The target is adenine phosphoribosyltransferase from an amniote, a purine salvage enzyme that converts adenine to AMP. The site is made largely of loops, flanked by short stretches of strand and helix, and the binder is a 75-residue minibinder.

Target sequence: MSEPELKLVARRIRSFPDFPIPGVLFRDISPLLKDPDSFRASIRLLASHLKSTHSGKIDYIAGLDSRGFLFGPSLAQELGVGCVLIRKQGKLPGPTVSASYSLEYGKAELEIQKDALEPGQRVVIVDDLLATGGTMFAACDLLHQLRAEVVECVSLVELTSLKGRERLGPIPFFSLLQYD

Starting binder: GEREISIIEELIRIIERYPNSESKIKQIEKVLAREGLPPRIRRLAEFLRNYLKDDDDYEFLLYVAYALKKKIENE

This is the structural model for those sequences.
């Protein structure tokens, strides 16, 4: 991993106090998205990690609704693969499969088109942030229903105190920046 | 203090465990109705309820709740 590129990315994450309510320190990615050199560096760092850890065999990137869409297509293009969409329920046409954030309630909250992937395809899921891991876990369940292989989940930012990485269990996870 | 943290954990459970925004809002309104609700907990609960009327980014809501919890724990 390039130390200069990681520092470039890290410097573009703004800490925004008292948002959305007093007492919260929000990690704002807008300055990163606005700066082409820093955004390109974030994509190259994610792609470099994935190339080094998966022997270069990844079939698709799955971008997670909504802020994962900011990274998914760019990461896929950097890797020379396509990008598929995981969306909130009701936002995709055609036959879909669904999964929920919480198994206790059984209500579907995420969906993917049934023809997005074929059995055995190797997929990386990307989002901007891992917090509690609920969304990412549901996304893994969706891909499992299509009999695809989730080879890794990645994010720009991880909030380590929320232990979302633990929710993913044995599925590998990588983040560029870790905050407490 | 301890009561504030306990109520934040309650709000986190509501977001995690109730099936849709309407049911989450209903439970949050019960929290808002409590006597002596600490002011910053009231602000959190009002934010969560108002956000859920128009949006369903539950991970963002959990981020906000946990961030406030962490701030209070570090006092």
């Amino acid at each position: 991993m390039s130390e200069p590129e990681l520092k470039l990315v890290a410097r573009r994450i703004r800490s925004f106090p008292d948002f959305p309510i007093p007492g919260v320190l929000f990690r704002d990615i807008s300055p990163l998205l606005k700066d082409p050199d820093s955004f390109r560096a974030s994509i190259r760092l994610l792609a470099s990690h994935l190339k080094s850890t998966h022997s270069g065999k990844i079939d698709y990137i799955a971008g997670l609704d909504s802020r994962g869409f900011l990274f998914g297509p760019s990461l896929a293009q950097e890797l020379g693969v396509g990008c598929v969409l995981i969306r909130k329920q009701g936002k995709l046409p055609g036959p879909t499969v669904s999964a929920s954030y919480s198994l206790e309630y059984g209500k579907a909250e995420l969906e993917i088109q049934k023809d997005a992937l074929e059995p055995g395809q190797r997929v990386v899921i990307v989002d901007d942030l891992l917090a509690t891991g609920g969304t990412m876990f549901a996304a893994c369940d969706l891909l499992h229903q299509l009999r695809a292989e989730v080879v890794e989940c990645v994010s720009l930012v991880e909030l380590t105190s929320l232990k979302g990485r633990e929710r993913l269990g044995p599925i590998p996870f990588f983040s560029l920046l870790q905050y407490d | 203090g301890e009561r504030e943290i306990s109520i934040i954990e309650e709000l986190i459970r509501i977001i995690e465990r109730y099936p849709n925004s309407e049911s989450k809002i209903k439970q949050i309104e019960k929290v808002l109705a409590r006597e002596g609700l600490p002011p910053r907990i009231r602000r959190l609960a009002e934010f969560l309820r108002n956000y859920l009327k128009d949006d369903d980014d539950y991970e963002f809501l959990l981020y906000v709740a946990y961030a406030l919890k962490k701030k209070i724990e570090n006092e």

All structures and binding outcomes here are model predictions, so experiments might show something different.

At the start, the binder's fourth helix supplies most contacts. Its Glu59 hydrogen-bonds around target Thr132, while its Phe60 and Val64 lie against the target's Pro20 loop. Each candidate makes substitutions in the baseline, the best binder so far.

## Positions 56, 59 and 64

Does a candidate with Asp56Tyr, Glu59Asp and Val64Trp hold the target more tightly? Seemingly not; its predicted grip loosens. The shorter Asp59 still hydrogen-bonds to target Thr132 but loses the bonds to the target backbone at Thr132, Gly134 and Thr135. Tyr56 trades a salt bridge with target Lys88 for hydrogen bonds, and Trp64 loses target Ile21. No single substitution can be blamed.

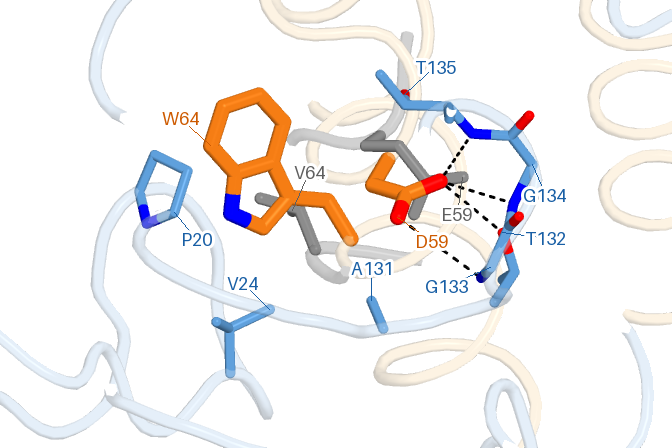
Glu59Asp and Val64Trp near target Pro20 and Thr132, with old side chains gray, new ones orange and target residues blue. The close-ups each come from a single predicted structure, whose polar contacts are dashed; the text counts only contacts that most of the models share.

## Position 67

Is the Ala67Gln candidate a stronger or weaker binder than the baseline? Neither; it is predicted to be about on par. Glutamine rests against target Val24 as alanine did, while binder Tyr63 loses contact with target Phe26 and Arg27. The starting design remains the baseline.

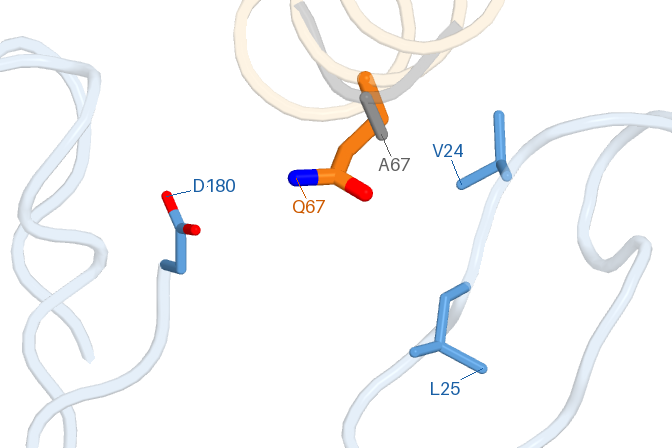
Ala67Gln beside target Val24 and Leu25.

## Position 63

How does Tyr63Met stack up against the baseline? It comes out ahead in predicted binding and is carried forward. Methionine gives up tyrosine's hydrogen bonds to the backbone of target Leu25 and Arg27 but keeps the packing against target Phe26 and Leu159. A flexible, nonpolar side chain may fit this hydrophobic patch better than a rigid ring.

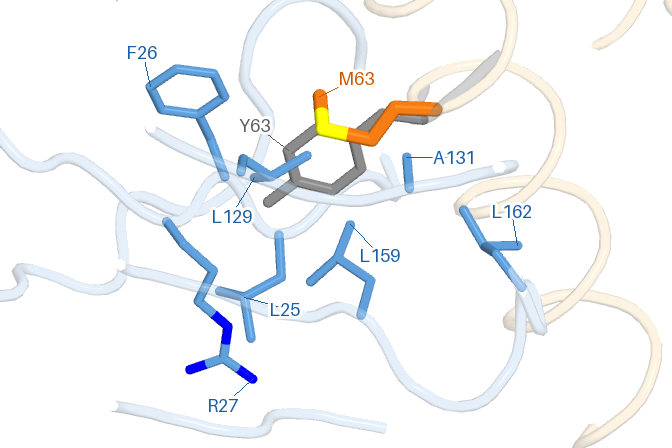
Tyr63Met among target Leu25, Phe26, Arg27 and Leu159.

## Position 16

Would the Glu16Val candidate bind better or worse? Worse than the baseline, by prediction. Glutamate only grazes target Ser102, Leu103 and Arg167, whereas Val16 makes a backbone hydrogen bond to that serine. This gain does not explain the decline, though valine is generally a poor helix former and this position lies in the first helix.

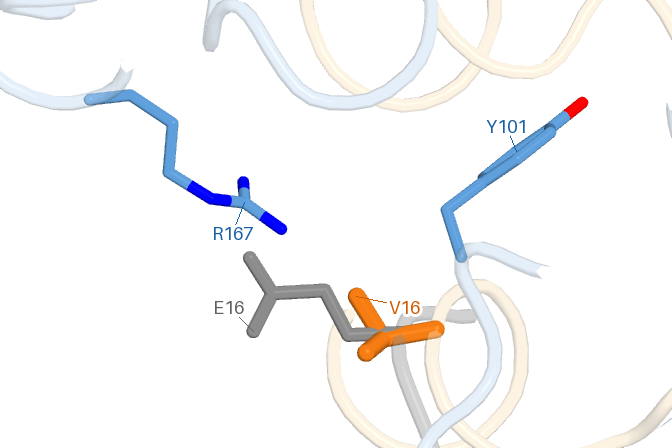
Glu16Val near target Tyr101 and Arg167.

## Position 17

Does Arg17Lys hurt or help binding? Neither, as modelled. In the first helix, lysine keeps arginine's contact with target Tyr105 and adds a salt bridge to target Glu104. Both side chains are long and positive, which may make them interchangeable here. Arginine stays.

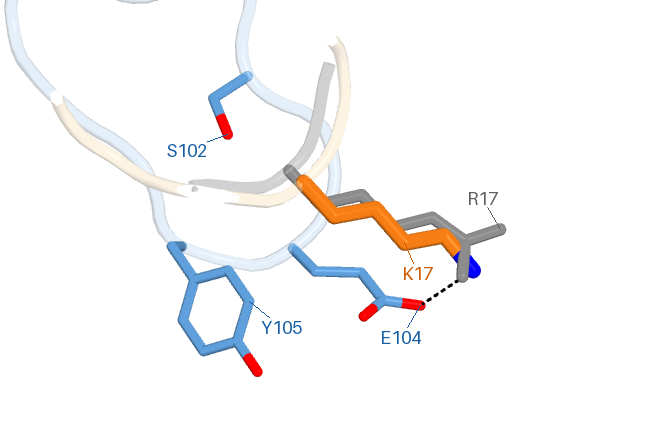
Arg17Lys beside target Glu104 and Tyr105.

## Position 21

What should Ser21Pro do to binding strength? Probably nothing, according to the prediction. Neither serine nor proline makes lasting contact with the target from this spot in the second helix, and the baseline is unchanged.

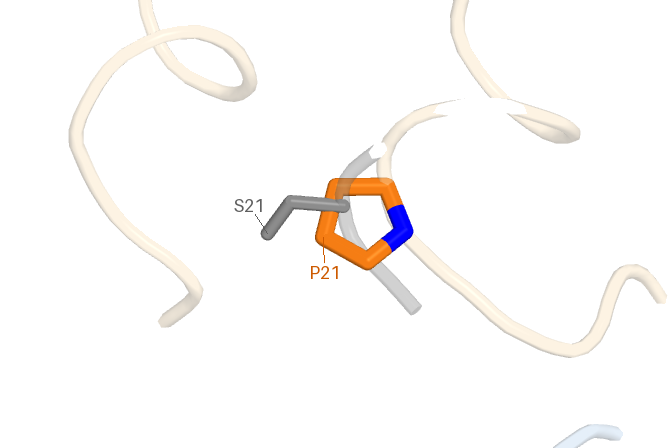
Ser21Pro, with no target residue near enough to draw.

## Position 59

Does Glu59Val tighten the binder's hold? Seemingly not; the predicted hold is far looser. Glutamate hydrogen-bonds to target Thr132, including its backbone, while valine's side chain cannot and lies against target Leu129 instead. The binder shifts on the target, and its Asp56 exchanges target Lys88 for Lys91, suggesting that the glutamate anchors the whole arrangement.

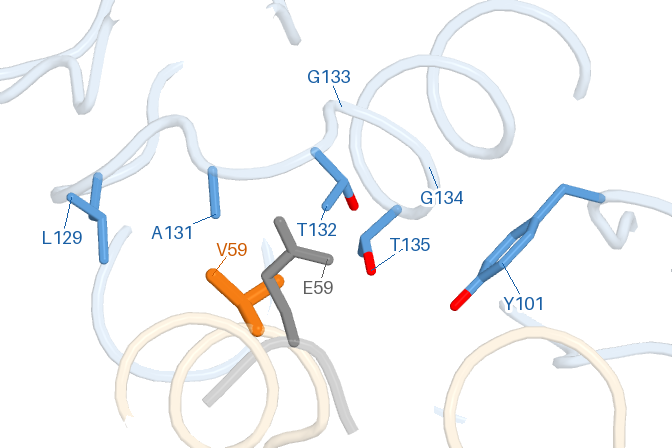
Glu59Val near target Leu129, Thr132 and Gly134.

## Positions 16, 18 and 56

Do Glu16His, Tyr18Leu and Asp56Tyr make a stronger or weaker binder? A weaker one is predicted. His16 gains a backbone hydrogen bond to target Ser102, and Leu18 only brushes target Tyr105, as tyrosine did. Tyr56 loses aspartate's salt bridge to target Lys88, a plausible cost that this candidate does not isolate.

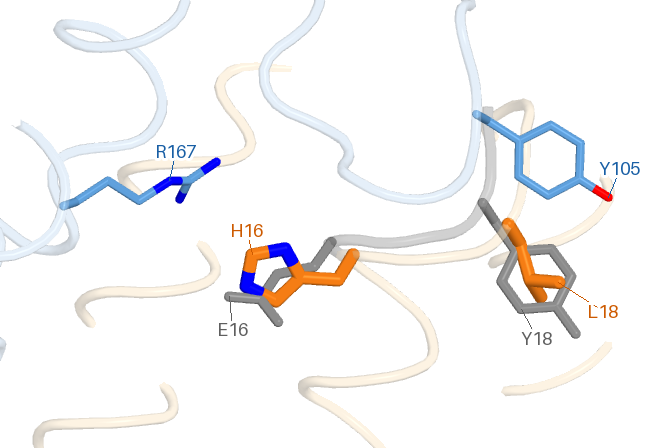
Glu16His and Tyr18Leu near target Tyr105 and Arg167.

## Position 70

How does Lys70Arg compare with the baseline? It is roughly level in computed binding, so lysine stays. Lysine skims target Ser161, while arginine forms a salt bridge with target Asp180. The cost of pulling water away from the charges may offset their attraction.

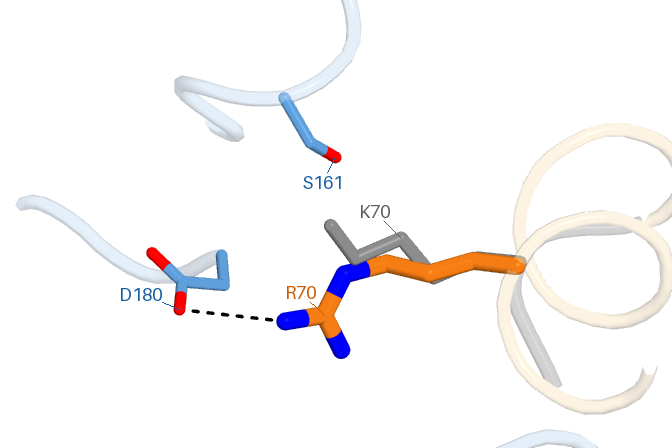
Lys70Arg near target Ser161 and Asp180.

## Positions 43, 66 and 67

Would a candidate with Arg43Thr, Tyr66Glu and Ala67Gln bind better or worse? Better, the prediction says, and all three join Met63 in the baseline. In the third helix, position 43 switches from target Pro22 to Ile21. In the fourth, Glu66 keeps target Leu162 but leaves Thr132, and Gln67 adds a hydrogen bond to the backbone of target Leu25. That bond may help, but Ala67Gln alone was neutral in the starting design, so the credit belongs to the group.

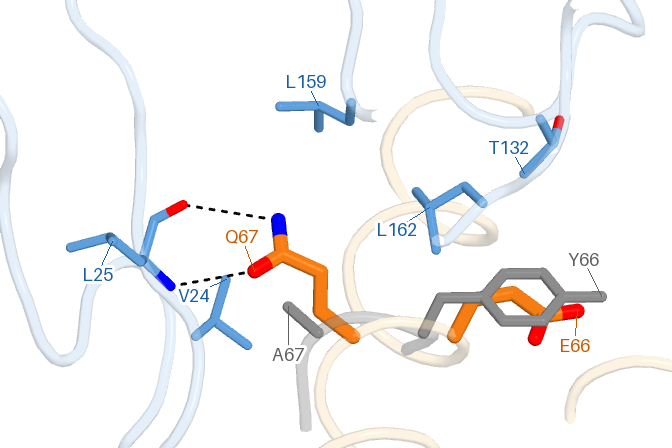
Ala67Gln and Tyr66Glu near target Val24, Leu25, Thr132 and Leu162.

## Position 23

Does Ser23Ala help or hurt? Neither; predicted binding is about the same, and serine stays. This second-helix position has no stable target contact before or after, so the interface probably has no use for its hydroxyl.

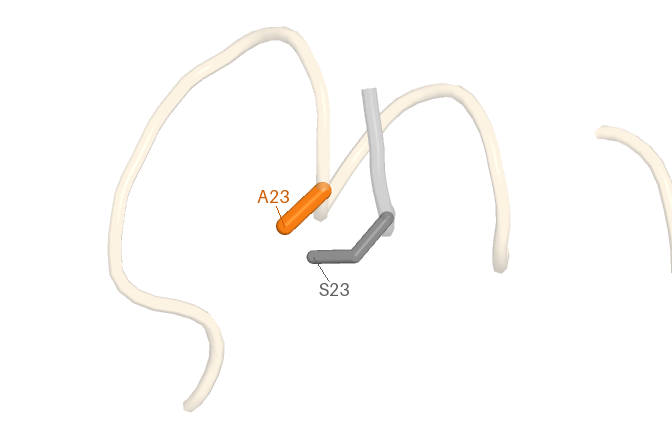
Ser23Ala, with no target residue within drawing range.

## Position 70 again

What would Lys70Ile be expected to do to binding? Probably strengthen it, and this candidate becomes the baseline. Isoleucine settles against target Ser161, which lysine hardly reached. Elsewhere, binder Tyr58 meets target Tyr101, and binder Glu59 gains a bond to the backbone of target Gly134. Since arginine brought no gain, compact packing may matter more here than charge.

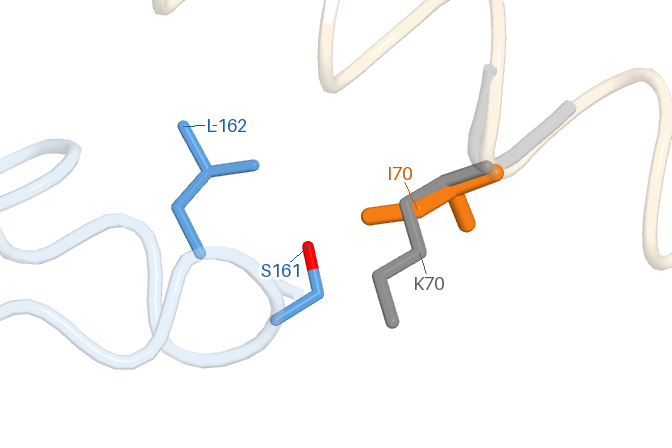
Lys70Ile beside target Ser161 and Leu162.

## Position 64

Does the Val64Leu candidate grip the target more firmly? Seemingly not; its modelled grip weakens. Leucine keeps target Pro20 but trades Ile21 for Val24. Binder Phe60 also loses target Phe26, and binder Glu59 its bond to target Gly134, so the extra bulk may disturb how the fourth helix sits.

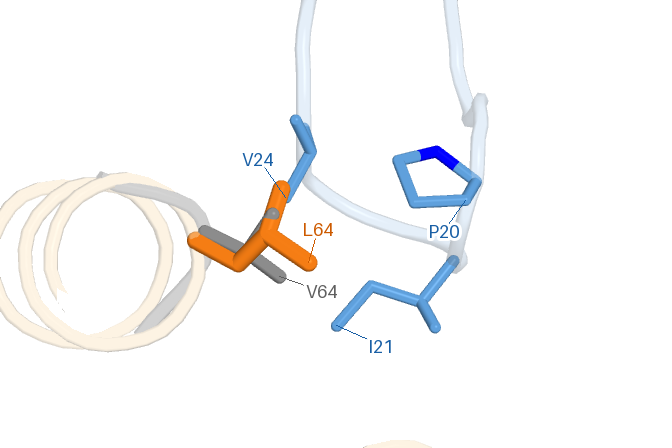
Val64Leu among target Pro20, Ile21 and Val24.

## Position 17 again

Does Arg17Lys make the present baseline stronger or weaker? Neither; predicted binding is on par. Arginine here has a salt bridge to target Glu104, plus packing and a backbone hydrogen bond with target Tyr105, while lysine only brushes them. Those contacts apparently contribute little. Arginine is retained.

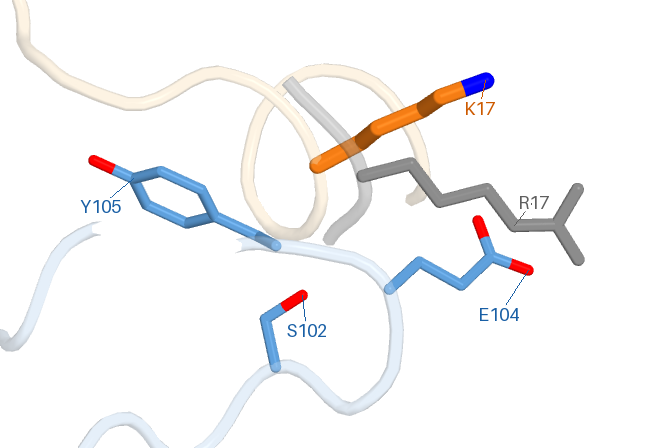
Arg17Lys near target Ser102, Glu104 and Tyr105.

## Position 71

Where does Lys71Phe stand against the baseline? Roughly level in predicted binding, and it is not kept. Both residues lie against target Gly23 from late in the fourth helix. Glycine has no side chain, so it probably offers a ring little extra surface.

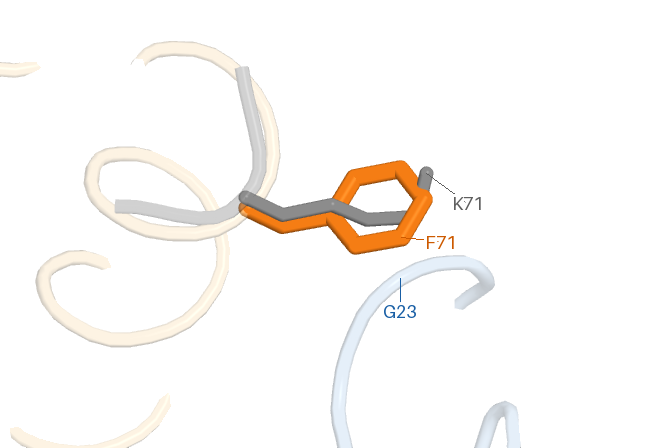
Lys71Phe beside target Gly23.

## Positions 17, 56 and 59

Would Arg17Ile, Asp56Tyr and Glu59Ser together bind better or worse? Far worse, as computed. Ile17 still touches target Glu104 and Tyr105 but without polar bonds, and Tyr56 loses the salt bridge to target Lys88. The short Ser59 loses the hydrogen bonds to target Thr132, Gly133 and Gly134. Given Glu59Val, that loss is a likely contributor, though the effects cannot be separated.

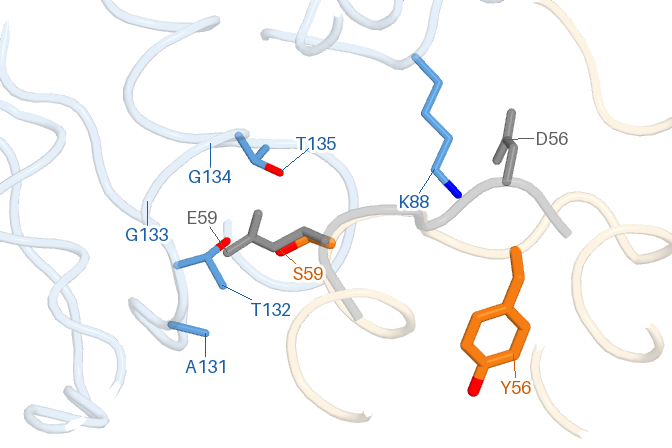
Glu59Ser and Asp56Tyr near target Lys88 and the stretch from Ala131 to Thr135.

## Position 60

Does Phe60Ala hurt or help? It hurts predicted binding greatly. Phenylalanine nestles against target Pro20 and Phe26, whereas alanine keeps no lasting contact, and binder Asp56 also loses its salt bridge to target Lys88. Removing the ring probably leaves a gap in the hydrophobic center of the interface.

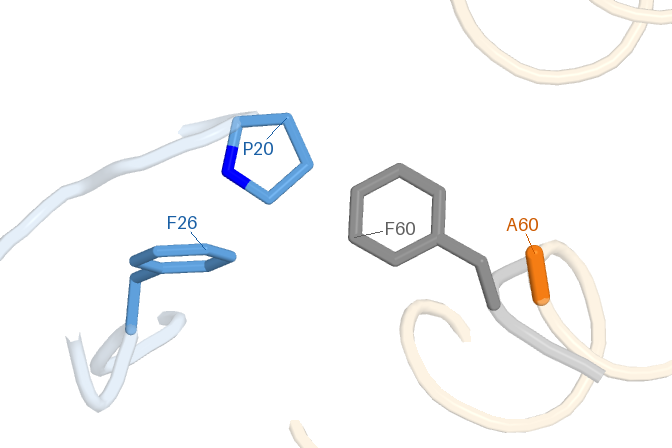
Phe60Ala near target Pro20 and Phe26.

## Position 44

What is Leu44Phe expected to do to binding strength? Probably weaken it. Both side chains touch target Ile21 from the third helix, but binder Glu16 loses its backbone bond to target Ser102, and binder Tyr58 leaves target Glu109. The larger ring may nudge the binder out of its fit.

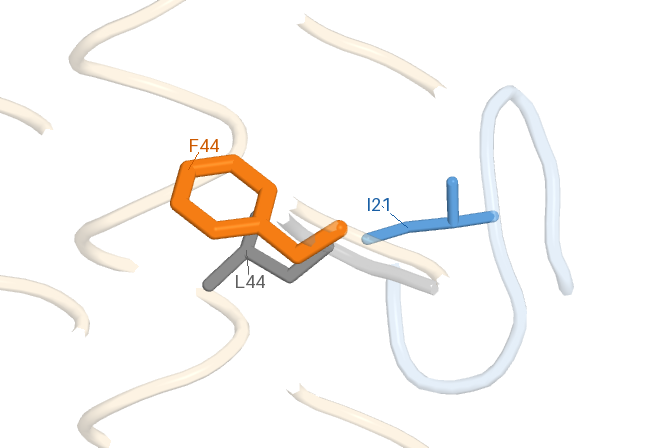
Leu44Phe beside target Ile21.

## What the target wants

The best design overall is the Lys70Ile candidate, which also carries Arg43Thr, Tyr63Met, Tyr66Glu and Ala67Gln. It is predicted to bind far better than the start, with a confidently modelled interface.

Final binder: GEREISIIEELIRIIERYPNSESKIKQIEKVLAREGLPPRIRTLAEFLRNYLKDDDDYEFLLMVAEQLKIKIENE

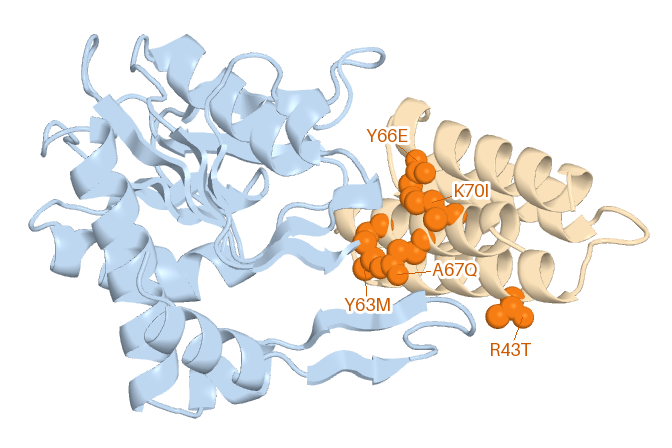
The whole final complex, with the target pale blue, the binder pale orange and side chains that differ from the start as orange spheres.

The predictions favor an interface carried by the binder's fourth helix. Position 59 wants glutamate, with the reach to hydrogen-bond along the target backbone from Thr132 to Gly134, and position 60 a large hydrophobic group such as phenylalanine against target Pro20 and Phe26. Methionine at 63 and isoleucine at 70 suit the surface from target Leu159 to Leu162, while binder Thr43, Glu66 and Gln67 are favored as a set.

The predictions argue against shortening binder residue 59 or 60, enlarging its Leu44 or Val64 beside target Ile21, and placing valine at 16. Binder Asp56 seems worth keeping opposite target Lys88, although it is never replaced alone. New salt bridges from positions 17 and 70 bring no clear predicted gain, so a close fit appears to matter more than simply adding contacts.